The target is an anti-anti-sigma factor from Amycolatopsis. The site is a largely helical surface that mixes hydrophobic side chains with polar and charged ones, and the binder is a nanobody of 116 residues.

Target sequence: MTALRAIWTTPDPRTLRGALSGDLDQVTGDDLLTELTAQLTPGLDDVRLDCGTLGHCDSYGLSILLMIARRVRASGANLHLDERPPELERLLHQTRTLDFLTARAPAE

Starting nanobody: QLQLVESGGGLVQAGGSMRLSCAASGTLTPVLTGWHRQAPGKQRELVAKIIFDYITYDDSVKGRFTISRDNTKNTVYLQMNSLKVEDTAVYYCAALVTTRDITVYWGQGTQVTVSS

This is the structural model for those sequences.
Amino acid sequence: MTALRAIWTTPDPRTLRGALSGDLDQVTGDDLLTELTAQLTPGLDDVRLDCGTLGHCDSYGLSILLMIARRVRASGANLHLDERPPELERLLHQTRTLDFLTARAPAE
Amino acid sequence: QLQLVESGGGLVQAGGSMRLSCAASGTLTPVLTGWHRQAPGKQRELVAKIIFDYITYDDSVKGRFTISRDNTKNTVYLQMNSLKVEDTAVYYCAALVTTRDITVYWGQGTQVTVSS
């Protein structure tokens, strides 16, 4: 199954959570970026993407994650990629993108 | 496609400074550009990288090296100050492009030799 599904919830007033399943690629990536952007509101501290059931993430998917991180940071929130599967973890480490994707806003 | 050309290497005395340049040409714009180095008998290691406005350095060069980008010239720089003999290496720039496949492009390398 290559279709991506995101289930958005707000576990508290300053946190947006998206549970991802399916593949993140050229077919699905633009829709994810659009959905996330529509969910961003002023005053969020954290955006949490639960990647536990995320399938394959290709090069386009990686670029989408990078754009998501940039957009979330520009809105004043921190991005978290929770429950990263081993294959995603390996990709982000090998491409040297994990620290950017999980960077926190500078503390004080 | 993307081509990377490093320049600026050479011989310098310890304590000196040097600036390396990595000029990119082609139709692709990289999302990440980094400088790597490989000393004789060692594995290639990441020294500095830049993604959008996010910059990180290896601990061994923090405070001495500065990475920067000139988007009008499609060029990324590594300013190296307070050079030490242990900075002697071939320096490579690398660029990550994610538009079709995850592709890392490498330059040919430029030798930096720091003499005591």
């Amino acid at each position: 199954m290559t279709a991506l599904r995101a289930i958005w919830t707000t576990p508290d007033p300053r946190t947006l959570r998206g549970a991802l399943s399916g593949d993140l690629d050229q077919v699905t990536g633009d829709d994810l970026l659009t959905e996330l952007t529509a969910q961003l509101t002023p005053g969020l501290d954290d955006v949490r993407l639960d990647c536990g059931t995320l399938g394959h993430c290709d090069s386009y998917g990686l670029s989408i994650l990078l754009m998501i991180a940039r957009r979330v940071r520009a809105s004043g929130a921190n991005l978290h990629l929770d429950e990263r599967p081993p294959e995603l973890e390996r990709l982000l480490h090998q491409t040297r993108t994990l620290d950017f994707l999980t960077a926190r806003a500078p503390a004080e | 496609q993307l081509q990377l050309v490093e320049s600026g290497g050479g011989l310098v005395q310890a304590g000196g400074s040097m600036r390396l340049s990595c000029a990119a040409s082609g139709t692709l714009t990289p999302v990440l550009t980094g400088w790597h180095r490989q000393a004789p008998g060692k594995q290639r290691e990441l020294v500095a990288k830049i993604i959008f406005d996010y910059i990180t350095y290896d601990d061994s060069v923090k405070g001495r090296f500065t990475i920067s980008r000139d988007n009008t010239k499609n060029t990324v720089y590594l300013q190296m100050n307070s050079l030490k003999v242990e900075d002697t290496a071939v320096y490579y720039c690398a660029a990550l492009v994610t538009t079709r496949d995850i592709t890392v492009y490498w330059g040919q390398g430029t030798q930096v030799t720091v003499s005591s």

Residues are numbered sequentially along each chain, not by an antibody scheme. All structures and binding effects here are model predictions, not experimental findings. Each trial mutates the best design so far, called the parent. The first parent is the starting nanobody, which cannot be placed reliably on the target.

## Trial 1: D101T

The D101T variant is predicted to bind more strongly than the parent. The nanobody now settles on the target, although Thr101, in CDR3, only grazes target Ser59. So slight a contact explains little, and the benefit may lie in removing the aspartate's charge. The mutation is kept.

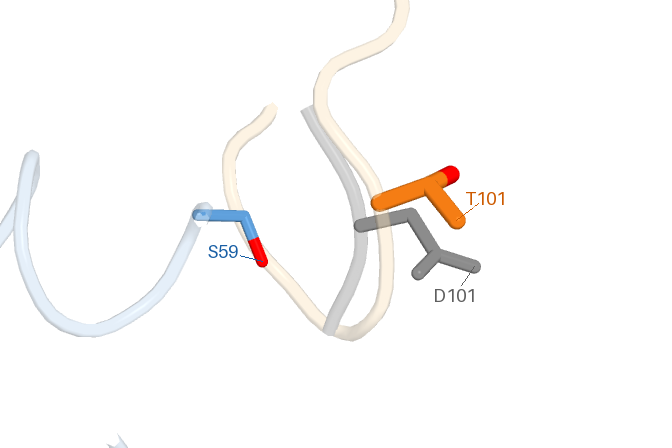
D101T beside target Ser59, with the old side chain gray, the new one orange and the target blue. Dashes in these pictures mark polar contacts in a single prediction; the discussion ignores those that don't recur across predictions.

## Trial 2: F52L

Modelling F52L suggests far poorer binding. In the parent, Phe52 of CDR2 rests against target Leu66, Arg70 and Phe100; with leucine, no dependable binding arrangement emerges. Leucine is also hydrophobic, so the size or flat face of the ring probably matters. Phe52 stays.

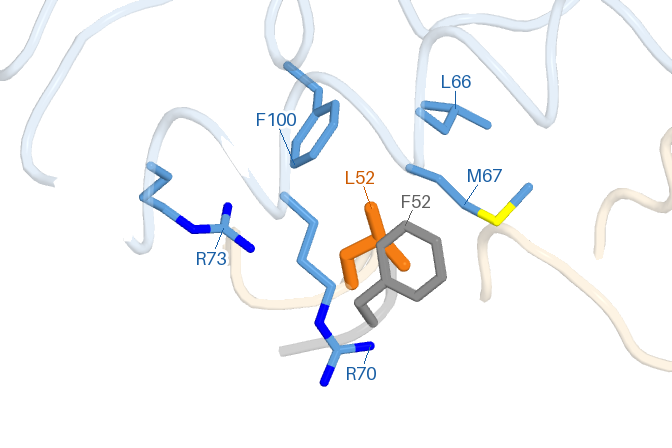
F52L with target Leu66, Met67, Arg70, Arg73 and Phe100.

## Trial 3: Y54F

With Y54F, the predicted hold on the target is essentially unchanged. Tyr54 of CDR2 lies against target Phe100 and Ala103, and phenylalanine keeps both contacts while also meeting Asp99. The hydroxyl appears dispensable, but its removal offers no clear advantage and is not adopted.

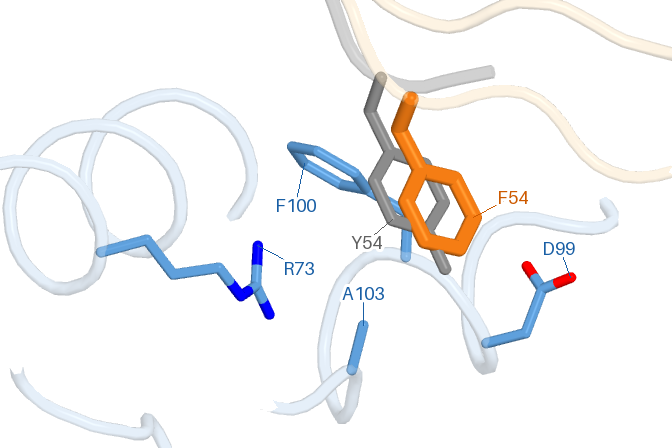
Y54F with target Arg73, Asp99, Phe100 and Ala103.

## Trial 4: V104W

In the model, V104W looks like a better binder than the parent. Val104 of CDR3 has no lasting contact with the target, whereas tryptophan reaches target Thr95 and Arg96. Elsewhere, binder Ile51 gains contact with target Thr97, while target Ser59 loses its packing with binder Thr98 and its hydrogen bond to the backbone of binder Thr99. The surface covered by the large indole plausibly outweighs these losses. Trp104 is carried forward.

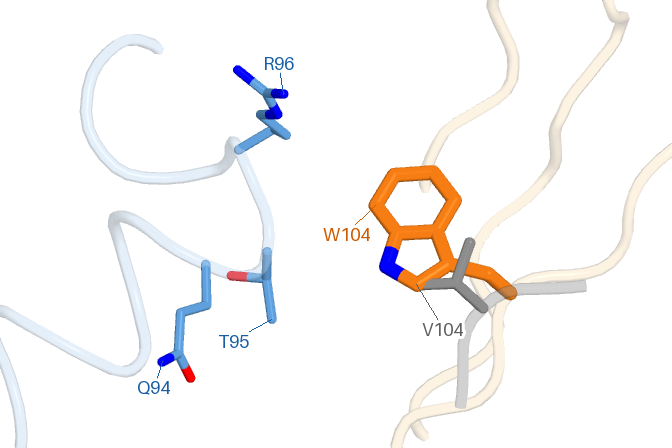
V104W with target Gln94, Thr95 and Arg96.

## Trial 5: F52E

For F52E, the predicted outcome is a loss of affinity. Glutamate stays against target Arg70 and forms a salt bridge with it, but gives up the ring's contacts with Leu66 and Phe100. Binder Ile51 also parts from target Thr97. The charge pair may explain why glutamate fares less badly than leucine, yet it seems an incomplete substitute for aromatic packing. The parent stands.

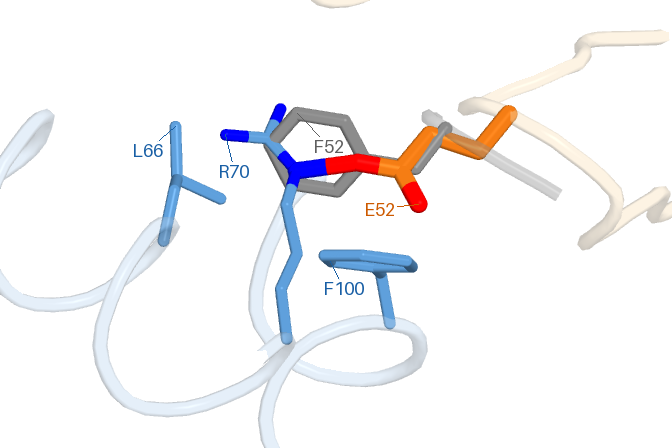
F52E with target Leu66, Arg70 and Phe100.

## Trial 6: I51Y

The I51Y mutant looks like a large step backward in predicted binding. Ile51 of CDR2 fits against target Thr97 and Phe100, and with tyrosine the complex becomes poorly defined. The long, rigid ring probably exceeds the space available. Isoleucine is retained.

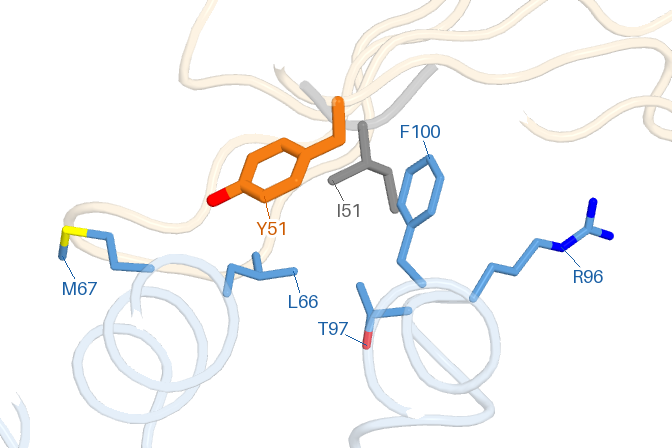
I51Y with target Leu66, Met67, Arg96, Thr97 and Phe100.

## Trial 7: I51V and Y54R

The variant with I51V and Y54R is expected to bind more weakly than the parent. Val51 keeps target Phe100 but no longer reaches Thr97. Arg54 keeps target Phe100 and Ala103, loses the contact that tyrosine makes with Asp99 in this parent, and brings its positive charge near target Arg73. Reduced packing and repulsion could both contribute, and this trial cannot separate them. Neither mutation is kept.

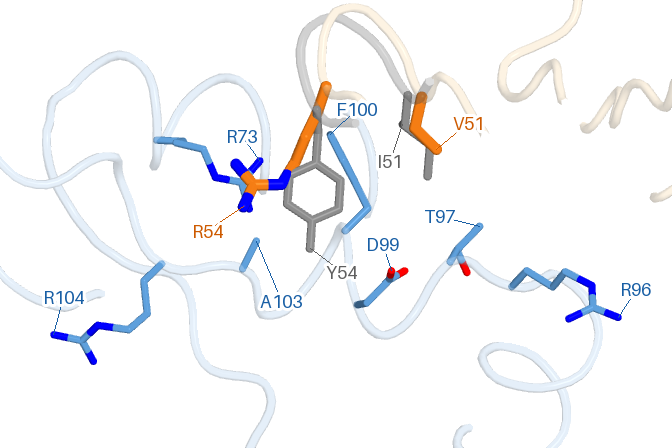
I51V and Y54R with target residues including Arg73, Thr97, Asp99, Phe100 and Ala103.

## Trial 8: V31I and I102D

Modelling V31I with I102D suggests poorer binding. In CDR1, Ile31 adds target Ser63 and Met67 to valine's contact with Leu66. In CDR3, Asp102 finds no steady partner where isoleucine lies against target Ser59 and Thr95.

The nanobody also shifts: its Lys49 loses a salt bridge with target Asp99, its Ile51 leaves target Thr97, and its Leu96 moves from target Thr95 to Leu62. A charge at a packing position is a plausible cause, but neither mutation is tested alone. Both are dropped.

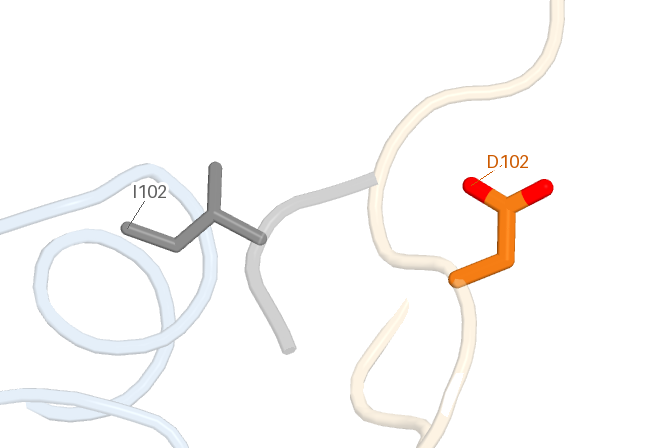
I102D, with the old binder laid onto the new pose and no target residue near enough to draw.

## Trial 9: L96N

With L96N, the computed hold on the target loosens sharply. Leu96 of CDR3 sits against target Thr95, and the asparagine variant has no reliable placement. The two side chains are similar in size, which points to the loss of hydrophobic character. The parent is unchanged.

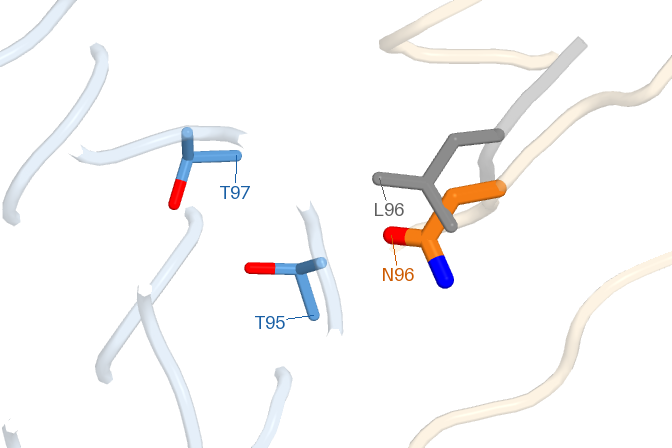
L96N with target Thr95 and Thr97.

## Trial 10: L96D

By prediction, L96D looks like a far worse binder than the parent. Replacing the leucine beside target Thr95 again leaves the complex undefined. Aspartate and asparagine are both costly to remove from water, so the two results suggest that this position needs a nonpolar side chain. The mutation is discarded.

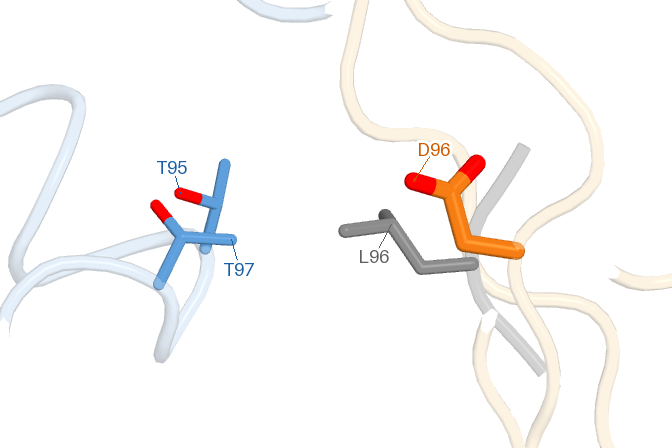
L96D laid onto the parent's pose, with target Thr95 and Thr97.

## Trial 11: I51V

The predicted outcome of I51V alone is a loss of affinity. Valine again keeps target Phe100 and loses Thr97, and a new hydrogen bond from binder Trp104 to the backbone of target Gln94 apparently does not compensate. This mutation could account for the loss in trial 7, leaving the effect of Arg54 uncertain. With valine seemingly too short and tyrosine too bulky, Ile51 remains.

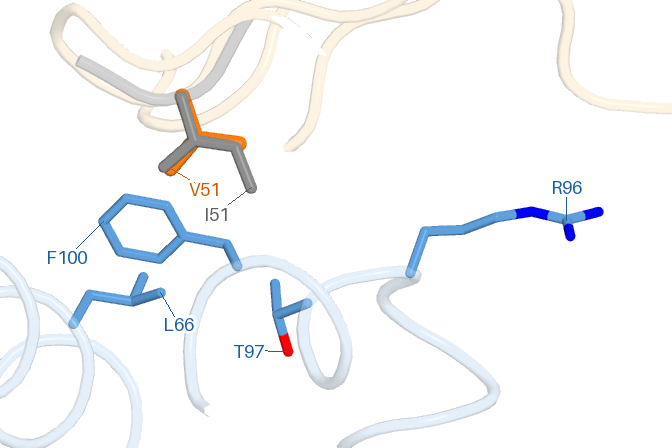
I51V with target Leu66, Arg96, Thr97 and Phe100.

## Trial 12: I102Q

The I102Q mutant looks like a major setback for modelled binding. Isoleucine covers target Ser59 and Thr95, whereas glutamine leaves the nanobody without a convincing position. Although both target residues carry hydroxyls, their carbon atoms offer a packing surface that a flexible amide probably serves poorly. Ile102 stays.

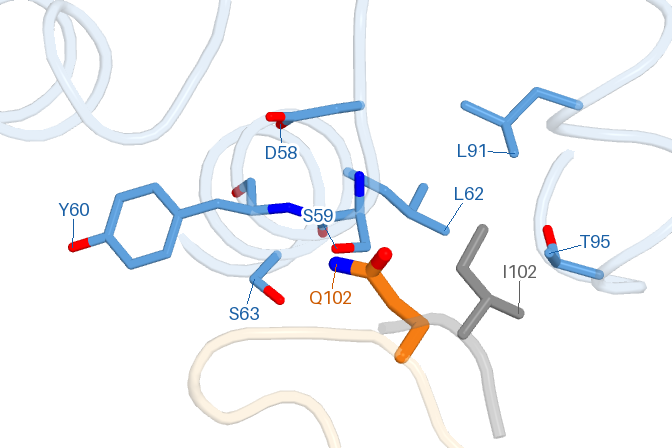
I102Q laid onto the parent's pose, with target residues including Ser59, Leu62, Leu91 and Thr95.

## Trial 13: T98I

The T98I variant is expected to show stronger binding than the parent. Thr98 of CDR3 touches target Leu62 and hydrogen-bonds to Ser63 through both backbone and side chain. Isoleucine gives up those bonds and packs against target Ser59 and Leu62. The backbone of binder Thr99 regains its bond to Ser59, while binder Val31 loses target Leu66.

An interface hydrogen bond largely replaces one made with water, so added nonpolar packing may be worth more here. Ile98 joins the parent.

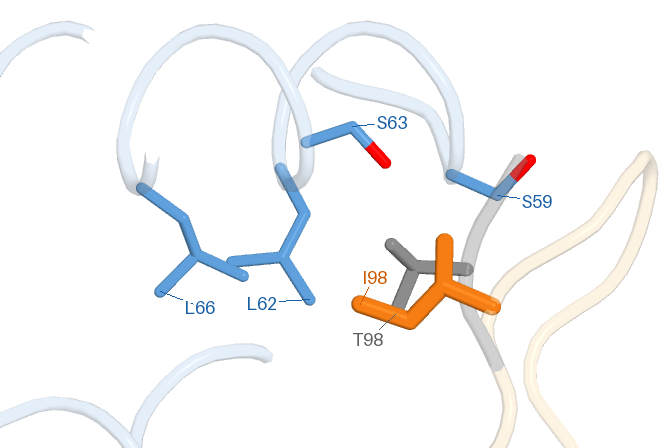
T98I with target Ser59, Leu62, Ser63 and Leu66.

## Trial 14: Y54W and L96M

Modelling Y54W with L96M suggests better binding. Both positions keep their partners: Trp54 meets target Asp99, Phe100 and Ala103, and Met96 meets target Thr95. Binder Leu46 loses contact with target Arg96. A broader ring or a more pliable nonpolar chain might fit more closely, but the contacts do not explain the gain, and neither mutation can take sole credit. Both are kept.

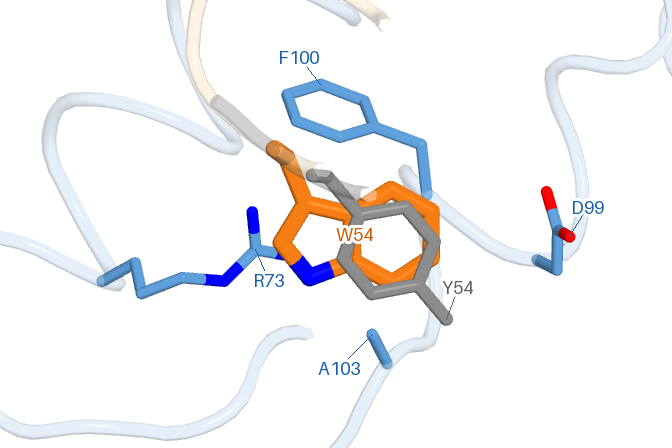
Y54W with target Arg73, Asp99, Phe100 and Ala103.

## Trial 15: W104S

With W104S, the predicted hold on the target loosens. Serine makes no stable contact where tryptophan spans target Thr95 and Arg96, and a new hydrogen bond from binder Arg100 to target Gln26 seems insufficient to repay the loss. As with valine, a small side chain appears to lack the reach. Trp104 is retained.

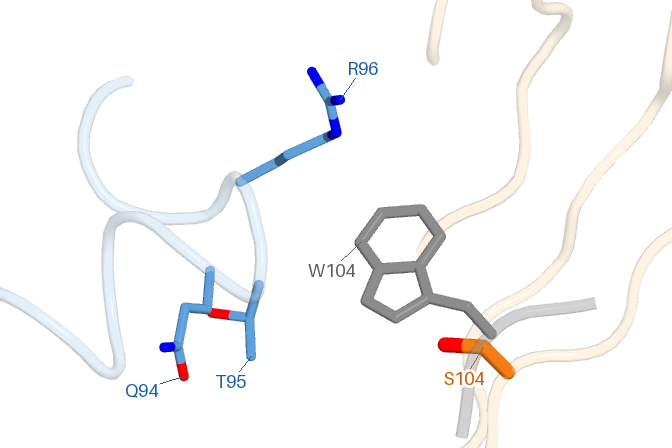
W104S with target Gln94, Thr95 and Arg96.

## Trial 16: T29S

In the model, T29S looks like neither a better nor a worse binder than the parent. Neither residue at this CDR1 position engages the target consistently, so the missing methyl group probably matters little. Thr29 stays.

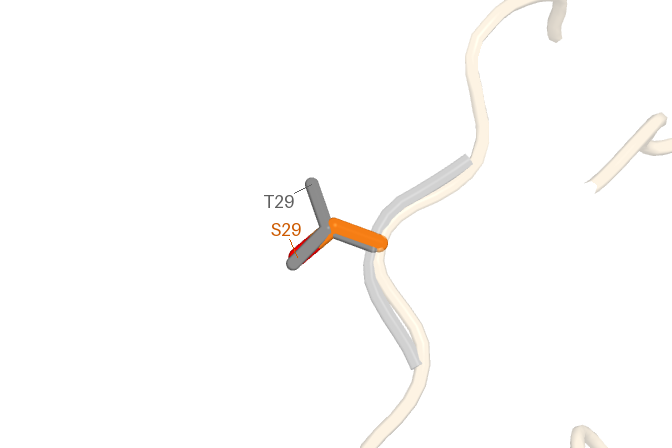
T29S, with no target residue close enough to be drawn.

## Trial 17: T56A

For T56A, the predicted outcome is a gain of affinity. Threonine and alanine at this CDR2 position both merely brush target Asp99, so the contacts offer no explanation. An effect on the nanobody's local conformation is possible but speculative. Ala56 is carried forward.

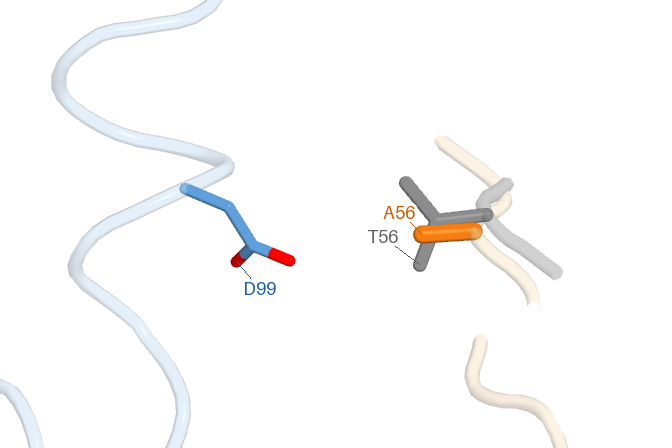
T56A with target Asp99.

## Trial 18: F52Y

The F52Y mutant looks like an even trade in predicted binding. Tyrosine preserves the contacts with target Arg70 and Phe100 but not Leu66. Set beside leucine and glutamate, it suggests that an aromatic ring matters more than the Leu66 contact itself. The parent keeps Phe52.

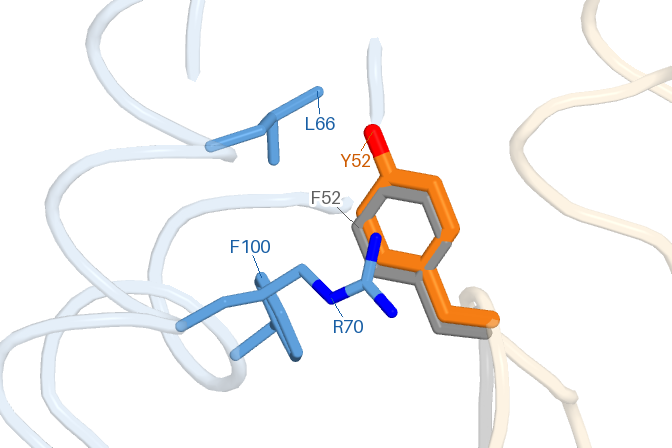
F52Y with target Leu66, Arg70 and Phe100.

## Trial 19: I102Y

The I102Y variant is expected to bind on a par with the parent. Tyrosine keeps target Thr95, adds packing with Leu91 and a hydrogen bond to Gln94, and exchanges packing with Ser59 for a bond through its own backbone. Binder Trp104 also bonds to the backbone of Gln94, but binder Thr99 and Arg100 lose their backbone bonds to Ser59. Unlike glutamine, tyrosine offers a broad nonpolar face, and its gains and losses seem to cancel. It is not adopted.

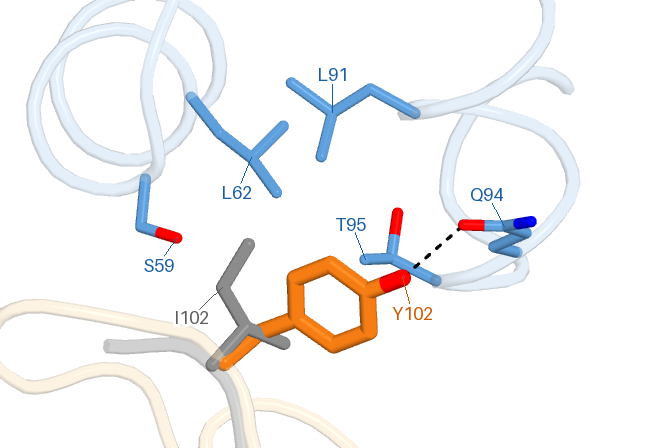
I102Y with target Ser59, Leu62, Leu91, Gln94 and Thr95.

## The resulting design

The best design overall comes from trial 17 and carries Y54W, T56A, L96M, T98I, D101T and V104W. It is predicted to bind far better than the starting nanobody, with a confidently modelled interface.

Final sequence: QLQLVESGGGLVQAGGSMRLSCAASGTLTPVLTGWHRQAPGKQRELVAKIIFDWIAYDDSVKGRFTISRDNTKNTVYLQMNSLKVEDTAVYYCAAMVITRTITWYWGQGTQVTVSS

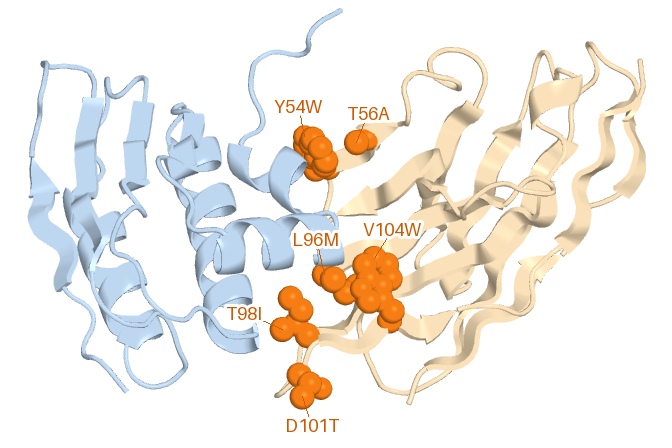
The final complex, with the target pale blue, the binder pale orange and side chains that differ from the start as orange spheres.

The predictions favor hydrophobic packing from CDR2 and CDR3. In CDR2, they favor isoleucine at position 51 against target Thr97 and Phe100, phenylalanine or tyrosine at 52 against target Arg70 and Phe100, and an aromatic ring at 54 over target Asp99, Phe100 and Ala103. In CDR3, they favor leucine or methionine at 96 and isoleucine or tyrosine at 102, both beside target Thr95. They also prefer isoleucine at 98 against target Ser59 and Leu62, and tryptophan at 104 across target Thr95 and Arg96.

Other modelled contacts are not tested by mutation. Binder Lys49 pairs with target Asp99 and bonds to the backbone of target Arg96, binder Leu32 touches that same arginine, and the backbones of binder Thr99 and Arg100 bond to target Ser59. At the fringe of the interface, alanine is preferred to threonine at binder position 56 and threonine to aspartate at 101, for unclear reasons.

The changes to avoid in the binder, on these predictions, are asparagine or aspartate at 96, glutamine and possibly aspartate at 102, loss of the ring at 52, a small side chain at 104, and a shorter or much bulkier one at 51.